User: A lysine on one helix of my target meets a glutamine, a tyrosine and a glutamate from a nanobody. The target is a DUF6318 domain-containing protein from an unclassified Aeromicrobium.

Target sequence: MPPQASEDSPEGAAAFVKHYVDVFNYAAATGDVDELSRLSSPDCEGCQKYASKFRAIYSGGDRIAEKLWTLSDSDLLISRHMRVTAVINVNKGHGQTQPYKFNFDLPNEAPFVVEQLTLEETS

Starting nanobody: QVQLVESGGGLVQPGGRLRLSCAASGFTEPPWLMQWYRQSPGTERELVAAITAIGGGTDYGDSVKGRFTISRDNAKTTVYLEMNSLKPEDTATYYCSAFLGILEYWGRGTQVTVSS

The predicted pose of the binder on its target:
């Protein structure tokens, strides 16, 4: 984990979420969810859902062939309540991507873990 | 619009059989993972069975191994759960789910009741 991602600051929170996206993509590409789970609270249902789905897909012999999440620095918003909102371009296969807003709820201070991961409703 | 519709639930005596179906519509490609879950009142939702899109690999909850079989049709739009040797403990609402990309989709559920 990059050192900045451990800093007790808004910049540290943003760096942590960028690192989390990299770890998410690693789990999706390999089925190895150990680090994703370590960076996630056991009570984070959204986090644990993705970890369990990746585990199930790979134990069943399938693979996810493409990088799922793409994030740029300009797509992050840190709220006053240590919620990082990210616009993540999700690869849907067949050359198509779609932007989704995800909320990453973090503790008020370092060390960071994702306490809740939610997808903003689009309707 | 994506839609999952379960059917085949009902009342059956212990030792009986049922076949649940989950018809998926609105997907542009086969969901990567389709699953059956069940939930009884006062309990947490429990994974029953899972099947993958390409390899067709299956997995089962410990309490149903050897009795239940998950399968998909050739078009990969319908998932089945063959339930044999049913027990009162299998009484629950059974839910179909599908996972594709980053989204998980759920049906409304179908009731299975195993009682004499």
């Amino acid at each position: 984990m990059p050192p900045q991602a451990s800093e007790d600051s808004p910049e540290g929170a943003a760096a942590f979420v960028k690192h989390y996206v990299d770890v998410f993509n690693y789990a999706a590409a390999t089925g190895d969810v150990d680090e994703l789970s370590r960076l996630s609270s056991p009570d984070c249902e959204g986090c644990q859902k993705y970890a369990s789905k990746f585990r199930a897909i790979y134990s069943g012999g399938d693979r996810i062939a493409e990088k799922l999440w793409t994030l740029s620095d300009s797509d992050l918003l840190i709220s006053r309540h240590m919620r990082v909102t990210a616009v993540i371009n999700v690869n849907k296969g067949h050359g198509q991507t779609q932007p989704y807003k995800f909320n990453f709820d973090l503790p008020n201070e370092a060390p960071f873990v994702v306490e809740q991961l939610t997808l903003e409703e689009t309707s | 619009q994506v839609q999952l519709v379960e059917s085949g639930g009902g009342l059956v005596q212990p030792g009986g059989r049922l076949r649940l179906s989950c018809a998926a519509s609105g997907f542009t490609e086969p969901p990567w993972l389709m699953q059956w879950y069940r939930q009884s009142p006062g309990t947490e939702r429990e994974l029953v069975a899972a099947i993958t899109a390409i390899g067709g690999g299956t997995d089962y909850g410990d309490s149903v191994k050897g009795r239940f079989t998950i399968s998909r049709d050739n078009a990969k739009t319908t998932v089945y759960l063959e339930m044999n040797s049913l027990k009162p403990e299998d009484t629950a609402t059974y839910y179909c789910s599908a996972f594709l990309g980053i989204l998980e989709y759920w049906g409304r559920g179908t009731q299975v009741t195993v009682s004499s």

How do they fit together?

Model: The structures and binding effects here are all computed, and none of these binders has been made or assayed. Numbering runs sequentially along each chain, without an antibody scheme.

That lysine, target K53, forms hydrogen bonds with binder Q35 and Y37 and a salt bridge with binder E104. Binder W32, L33, T52 and F99 gather around target I57, while the CDR2 backbone hydrogen-bonds to target D62. Each step is compared with the reference, meaning the best design so far.

User: Is the binder's T52N variant likely to gain or lose affinity?

Model: It is predicted to lose affinity, so the start remains the reference. In CDR2, T52 rests against target I57, G60 and D62 and hydrogen-bonds to D62. Asparagine bonds instead to target S59 and the backbone of A56 and I57. Binder A53 and I54 also lose their backbone bonds to D62, which may outweigh the new ones.

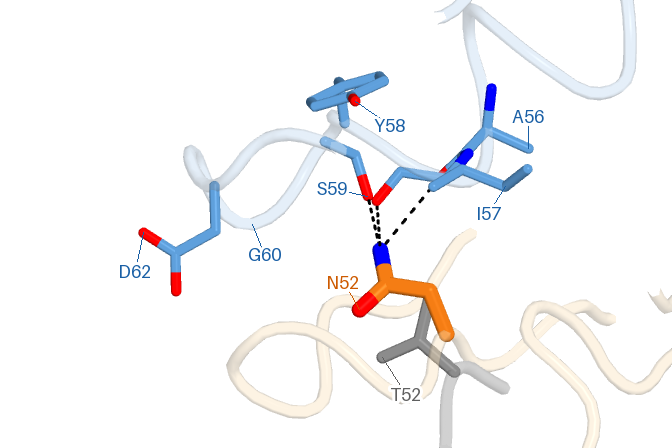
T52N, with the old side chain gray, the new one orange, and target residues including I57, S59 and D62 blue. Here and below, any dashes link polar atoms that lie close in one sampled model; the text follows the consensus of the predictions, so the two can differ.

User: Does G55S hurt binding?

Model: No, it is predicted to help, and the edit joins the reference. This CDR2 glycine offers target D62 only a backbone hydrogen bond. Serine keeps it, adds bonds to D62 and the backbone of target G61, and nestles against G61. A small hydroxyl side chain seems well suited to the carboxylate and backbone of this loop.

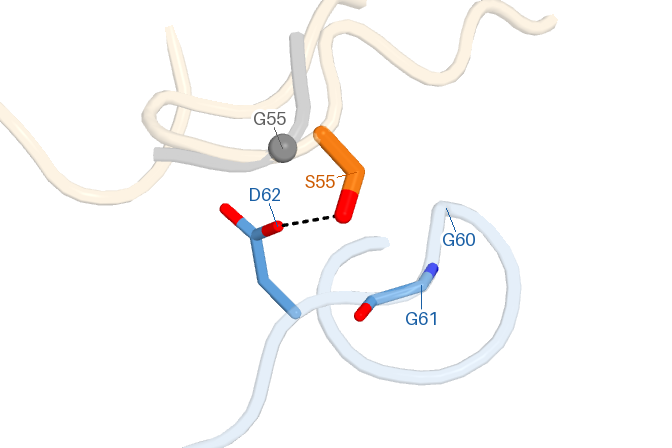
G55S beside target G60, G61 and D62.

User: With S55 in place, what would you anticipate from T52N?

Model: A large predicted decline, so T52 stays. Here the threonine touches target I57, G60 and D62 and hydrogen-bonds to the G60 backbone. The asparagine variant cannot be placed reliably on the target, so its contacts are unknown and the cause is uncertain.

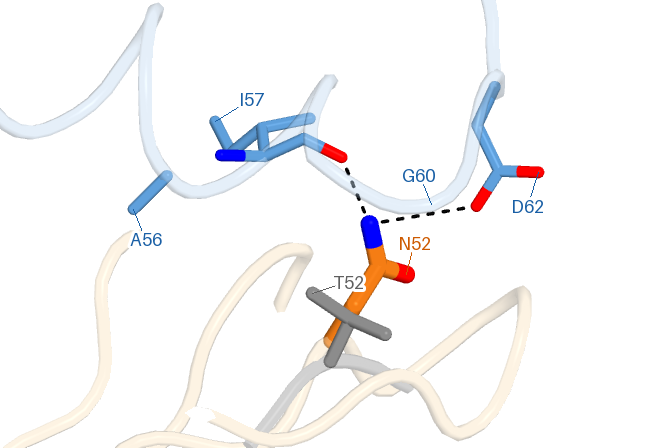
T52N near target A56, I57, G60 and D62.

User: What's W32V likely to do to binding?

Model: Diminish it, by the prediction, so the reference keeps W32. This CDR1 tryptophan spreads across target I57, I64 and L68, whereas valine reaches only I57 and probably leaves much of that hydrophobic patch uncovered. Binder L103 also loses contact with target Y100.

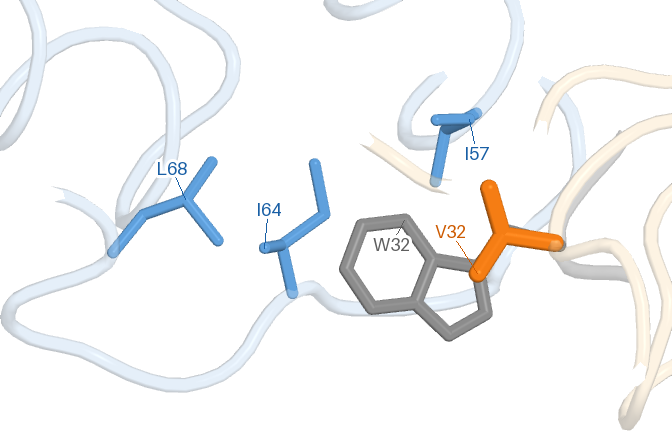
W32V with target I57, I64 and L68.

User: Should I be worried about W32Y?

Model: No, predicted binding is about the same, and the reference is unchanged. Tyrosine retains the contacts with target I57 and I64 but gives up L68. Another aromatic ring apparently covers enough of the patch to stand in for tryptophan.

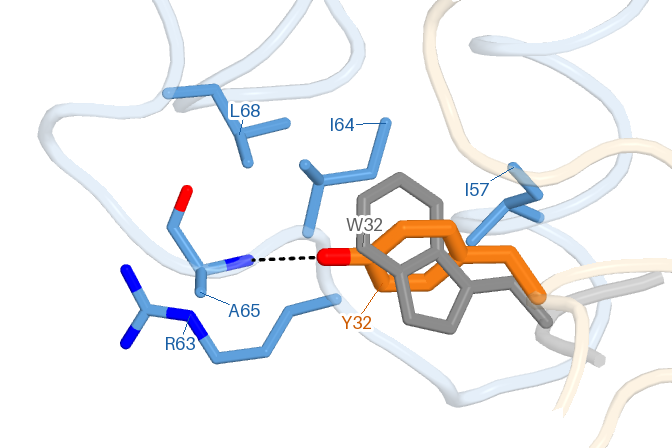
W32Y among target residues including I57, I64 and L68.

User: Assess whether E29I is likely to gain or lose affinity.

Model: Likely neither; modelled affinity holds, and E29 stays. The CDR1 glutamate only grazes target K92 and H94. Isoleucine settles against H94, but this contact at the rim seems to add little.

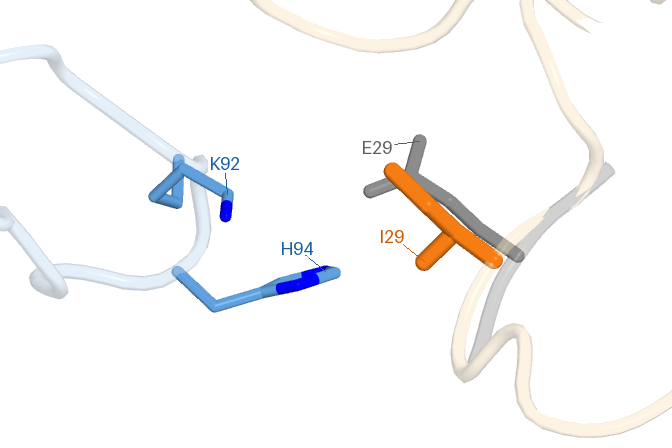
E29I beside target K92 and H94.

User: Does G57Q hurt binding?

Model: Yes, predicted binding weakens, so the edit is dropped. G57 in CDR2 just brushes target G60. Glutamine leans on G60, and binder S55 gains a bond to that residue's backbone. However, binder T52 loses its own bond there and its close fit with target I57 and G60, which suggests that the added bulk displaces more useful contacts.

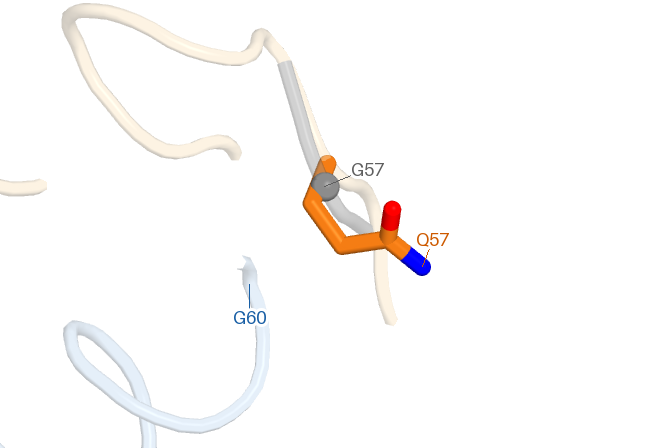
G57Q next to target G60.

User: What outcome would you anticipate for G101Y?

Model: A predicted improvement, so the reference now carries G55S and G101Y. The CDR3 glycine makes only faint contact with target V90. Tyrosine lies against target K92 and hydrogen-bonds to its backbone, plausibly because it offers both a broad ring and a polar tip. Elsewhere, binder E104 closes up against target K53, while binder L103 parts from target Y100.

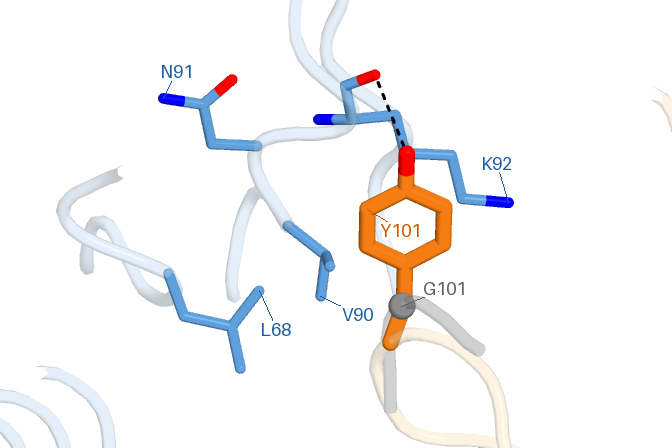
G101Y with target L68, V90, N91 and K92.

User: What's L103I likely to do to binding?

Model: Essentially nothing in the prediction, so L103 remains. This CDR3 leucine skims target Y100 and L119. Isoleucine sits more closely on Y100, and binder E104 picks up target K49, but neither contact brings a clear benefit.

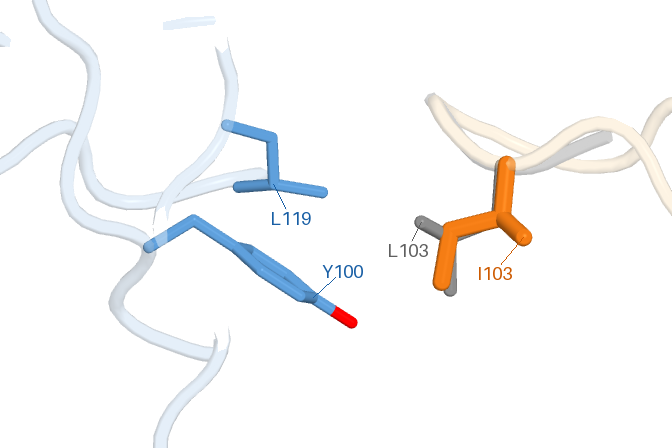
L103I near target Y100 and L119.

User: Is G57T anything to worry about?

Model: Yes, binding is predicted to worsen, and G57 stays. Where glycine hardly meets target G60, threonine presses against it and bonds to its backbone. Yet binder T52 again loses its contacts with target I57 and G60, including the hydrogen bond. Glutamine and threonine incur the same loss, so glycine probably serves by leaving room.

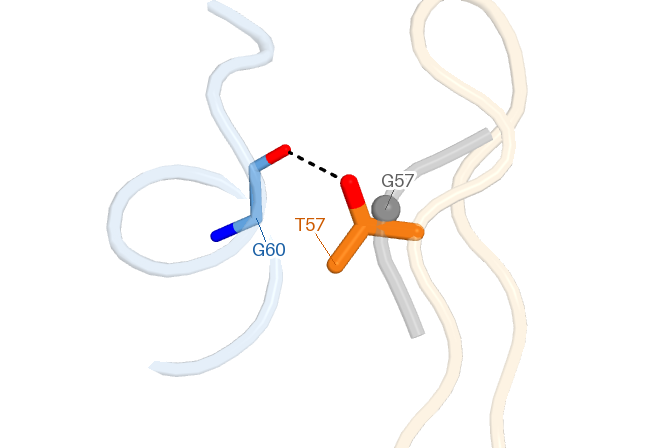
G57T next to target G60.

User: Would S55H gain or lose affinity?

Model: Probably neither; computed affinity is about level, and the reference keeps S55. Histidine reproduces serine's contact with target G61 and its hydrogen bonds to D62 and the G61 backbone. That bonding pattern appears to matter more here than side-chain size.

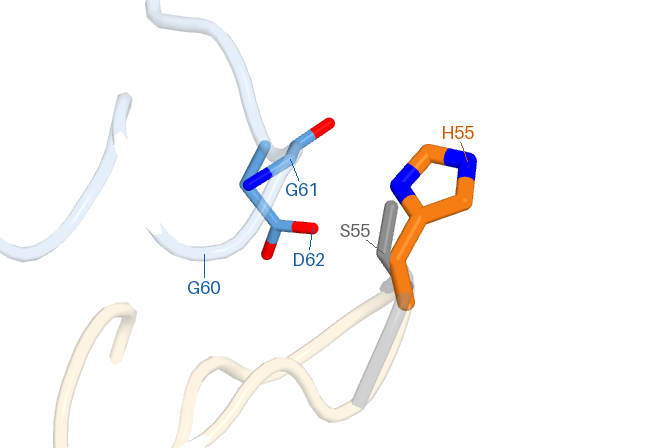
S55H beside target G60, G61 and D62.

User: Does F99L hurt binding?

Model: Yes, it is predicted to, so F99 is retained. The CDR3 phenylalanine spans Y50, K53 and I57 along the target helix, while leucine holds only K53. Despite some new contacts elsewhere, binder Y101 loses its bond to target K92, and binder I102 loses target W69 and Y100. The ring may both cover the helix and position the rest of CDR3.

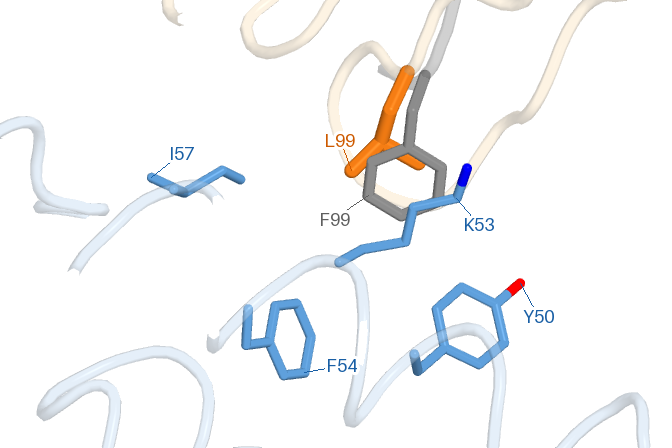
F99L with target Y50, K53, F54 and I57.

User: If the binder carried I102Y, what would you anticipate?

Model: A steep decline in predicted binding, so I102 stays. This CDR3 isoleucine fits among target Y50, W69, V90, Y100 and F102. Tyrosine keeps the backbone hydrogen bond to Y50 and the W69 contact, but otherwise shifts to target F24, A28, F54 and L68. Binder Y101 also loses its bond to target K92. The longer, polar-tipped ring probably cannot use the same hydrophobic pocket.

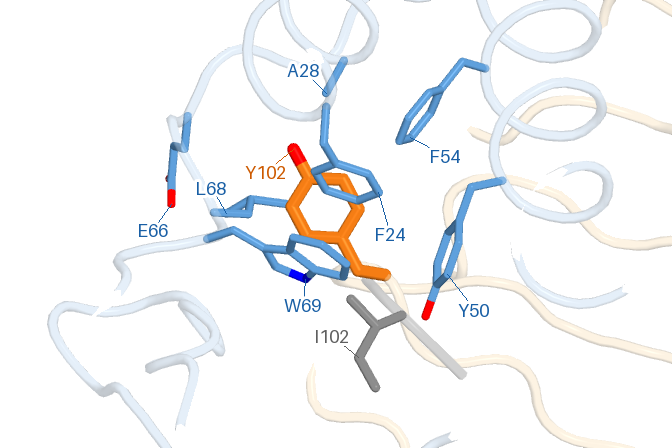
I102Y among target residues including F24, Y50, F54 and W69.

User: What's W32L likely to do to binding?

Model: It is expected to diminish it sharply, and the reference keeps W32. Leucine touches target I57 but loses I64 and L68, and a hydrogen bond gained between binder T52 and target D62 does not compensate. The patch seems to call for an aromatic ring, though the contacts do not explain why the drop is larger than with valine.

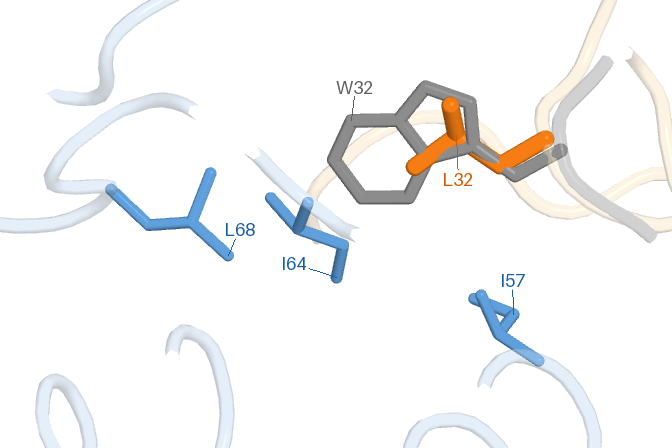
W32L with target I57, I64 and L68.

User: Should Y101N worry me?

Model: Yes, binding is predicted to worsen, so Y101 stays. Asparagine still touches target K92 but lacks tyrosine's bond to its backbone, perhaps because it is too short. Binder I102 also loses target W69, and binder E104 fits less closely against target K53.

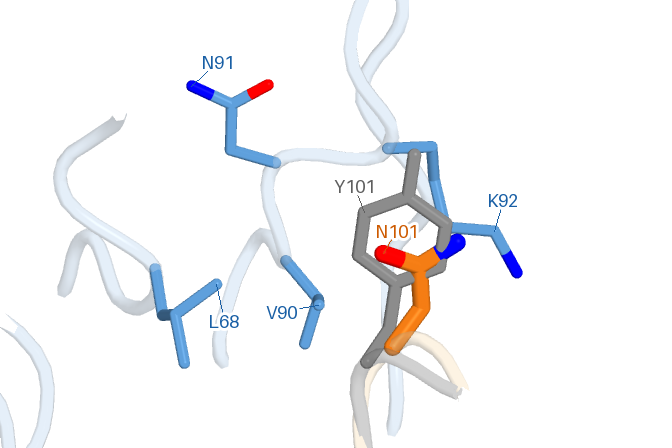
Y101N with target L68, V90, N91 and K92.

User: Is E29Q likely to gain or lose affinity?

Model: Neither; affinity is expected to hold, and the edit is not carried forward. Glutamate has only a glancing contact with target K92, and glutamine has no consistent contact at all. As with isoleucine, removing the charge seems to cost little.

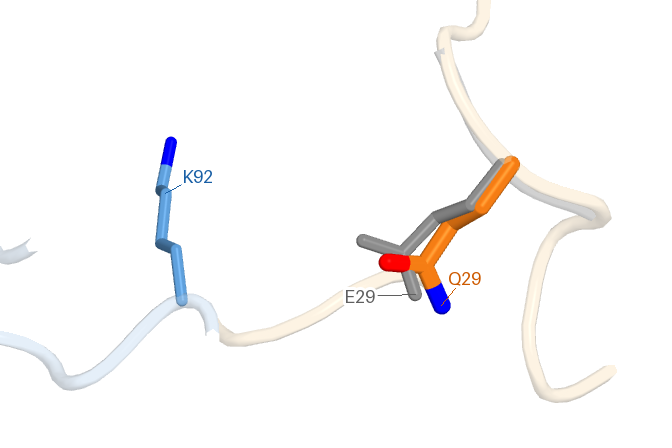
E29Q near target K92.

User: Does I54L hurt binding?

Model: No, predicted binding is essentially unchanged, and I54 stays. Either residue at this CDR2 position rests on target D62 and bonds to it through the binder's backbone, which probably makes the exact branching unimportant.

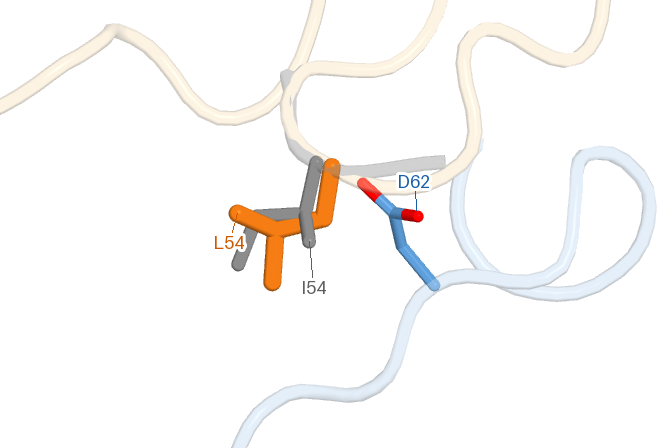
I54L beside target D62.

User: Which design comes out best overall?

Model: The reference carrying G55S and G101Y. It is predicted to bind far better than the start, and its interface is modelled with confidence.

Final sequence: QVQLVESGGGLVQPGGRLRLSCAASGFTEPPWLMQWYRQSPGTERELVAAITAISGGTDYGDSVKGRFTISRDNAKTTVYLEMNSLKPEDTATYYCSAFLYILEYWGRGTQVTVSS

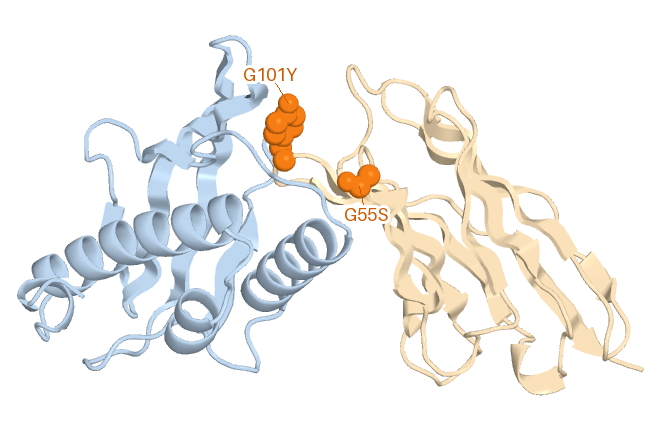
The whole final complex, with the target pale blue, the binder pale orange, and the side chains from G55S and G101Y as orange spheres.

User: What does this target want from a binder?

Model: The predictions favor aromatic rings over the target's hydrophobic surface: tryptophan or tyrosine at binder position 32 for target I57 and I64, and phenylalanine at 99 along the helix. They also favor isoleucine at binder 102, in the pocket by target Y50 and W69, and tyrosine at binder 101 to reach the backbone of target K92. Binder Q35, Y37 and E104 supply polar partners for target K53, although no step tests them.

At the target's G60 to D62 loop, the predictions favor a CDR2 with its backbone hydrogen bonds intact, threonine at 52, a hydrogen-bonding side chain such as serine or histidine at 55, and glycine at 57. Binder positions 29, 54 and 103 tolerate the edits tried, without clear gain.

In the binder, they disfavor valine or leucine at 32, leucine at 99, asparagine at 52 or 101, added bulk at 57 and tyrosine at 102. Several of those edits create new contacts while disrupting existing ones, so the predictions favor additions that leave the central contacts in place.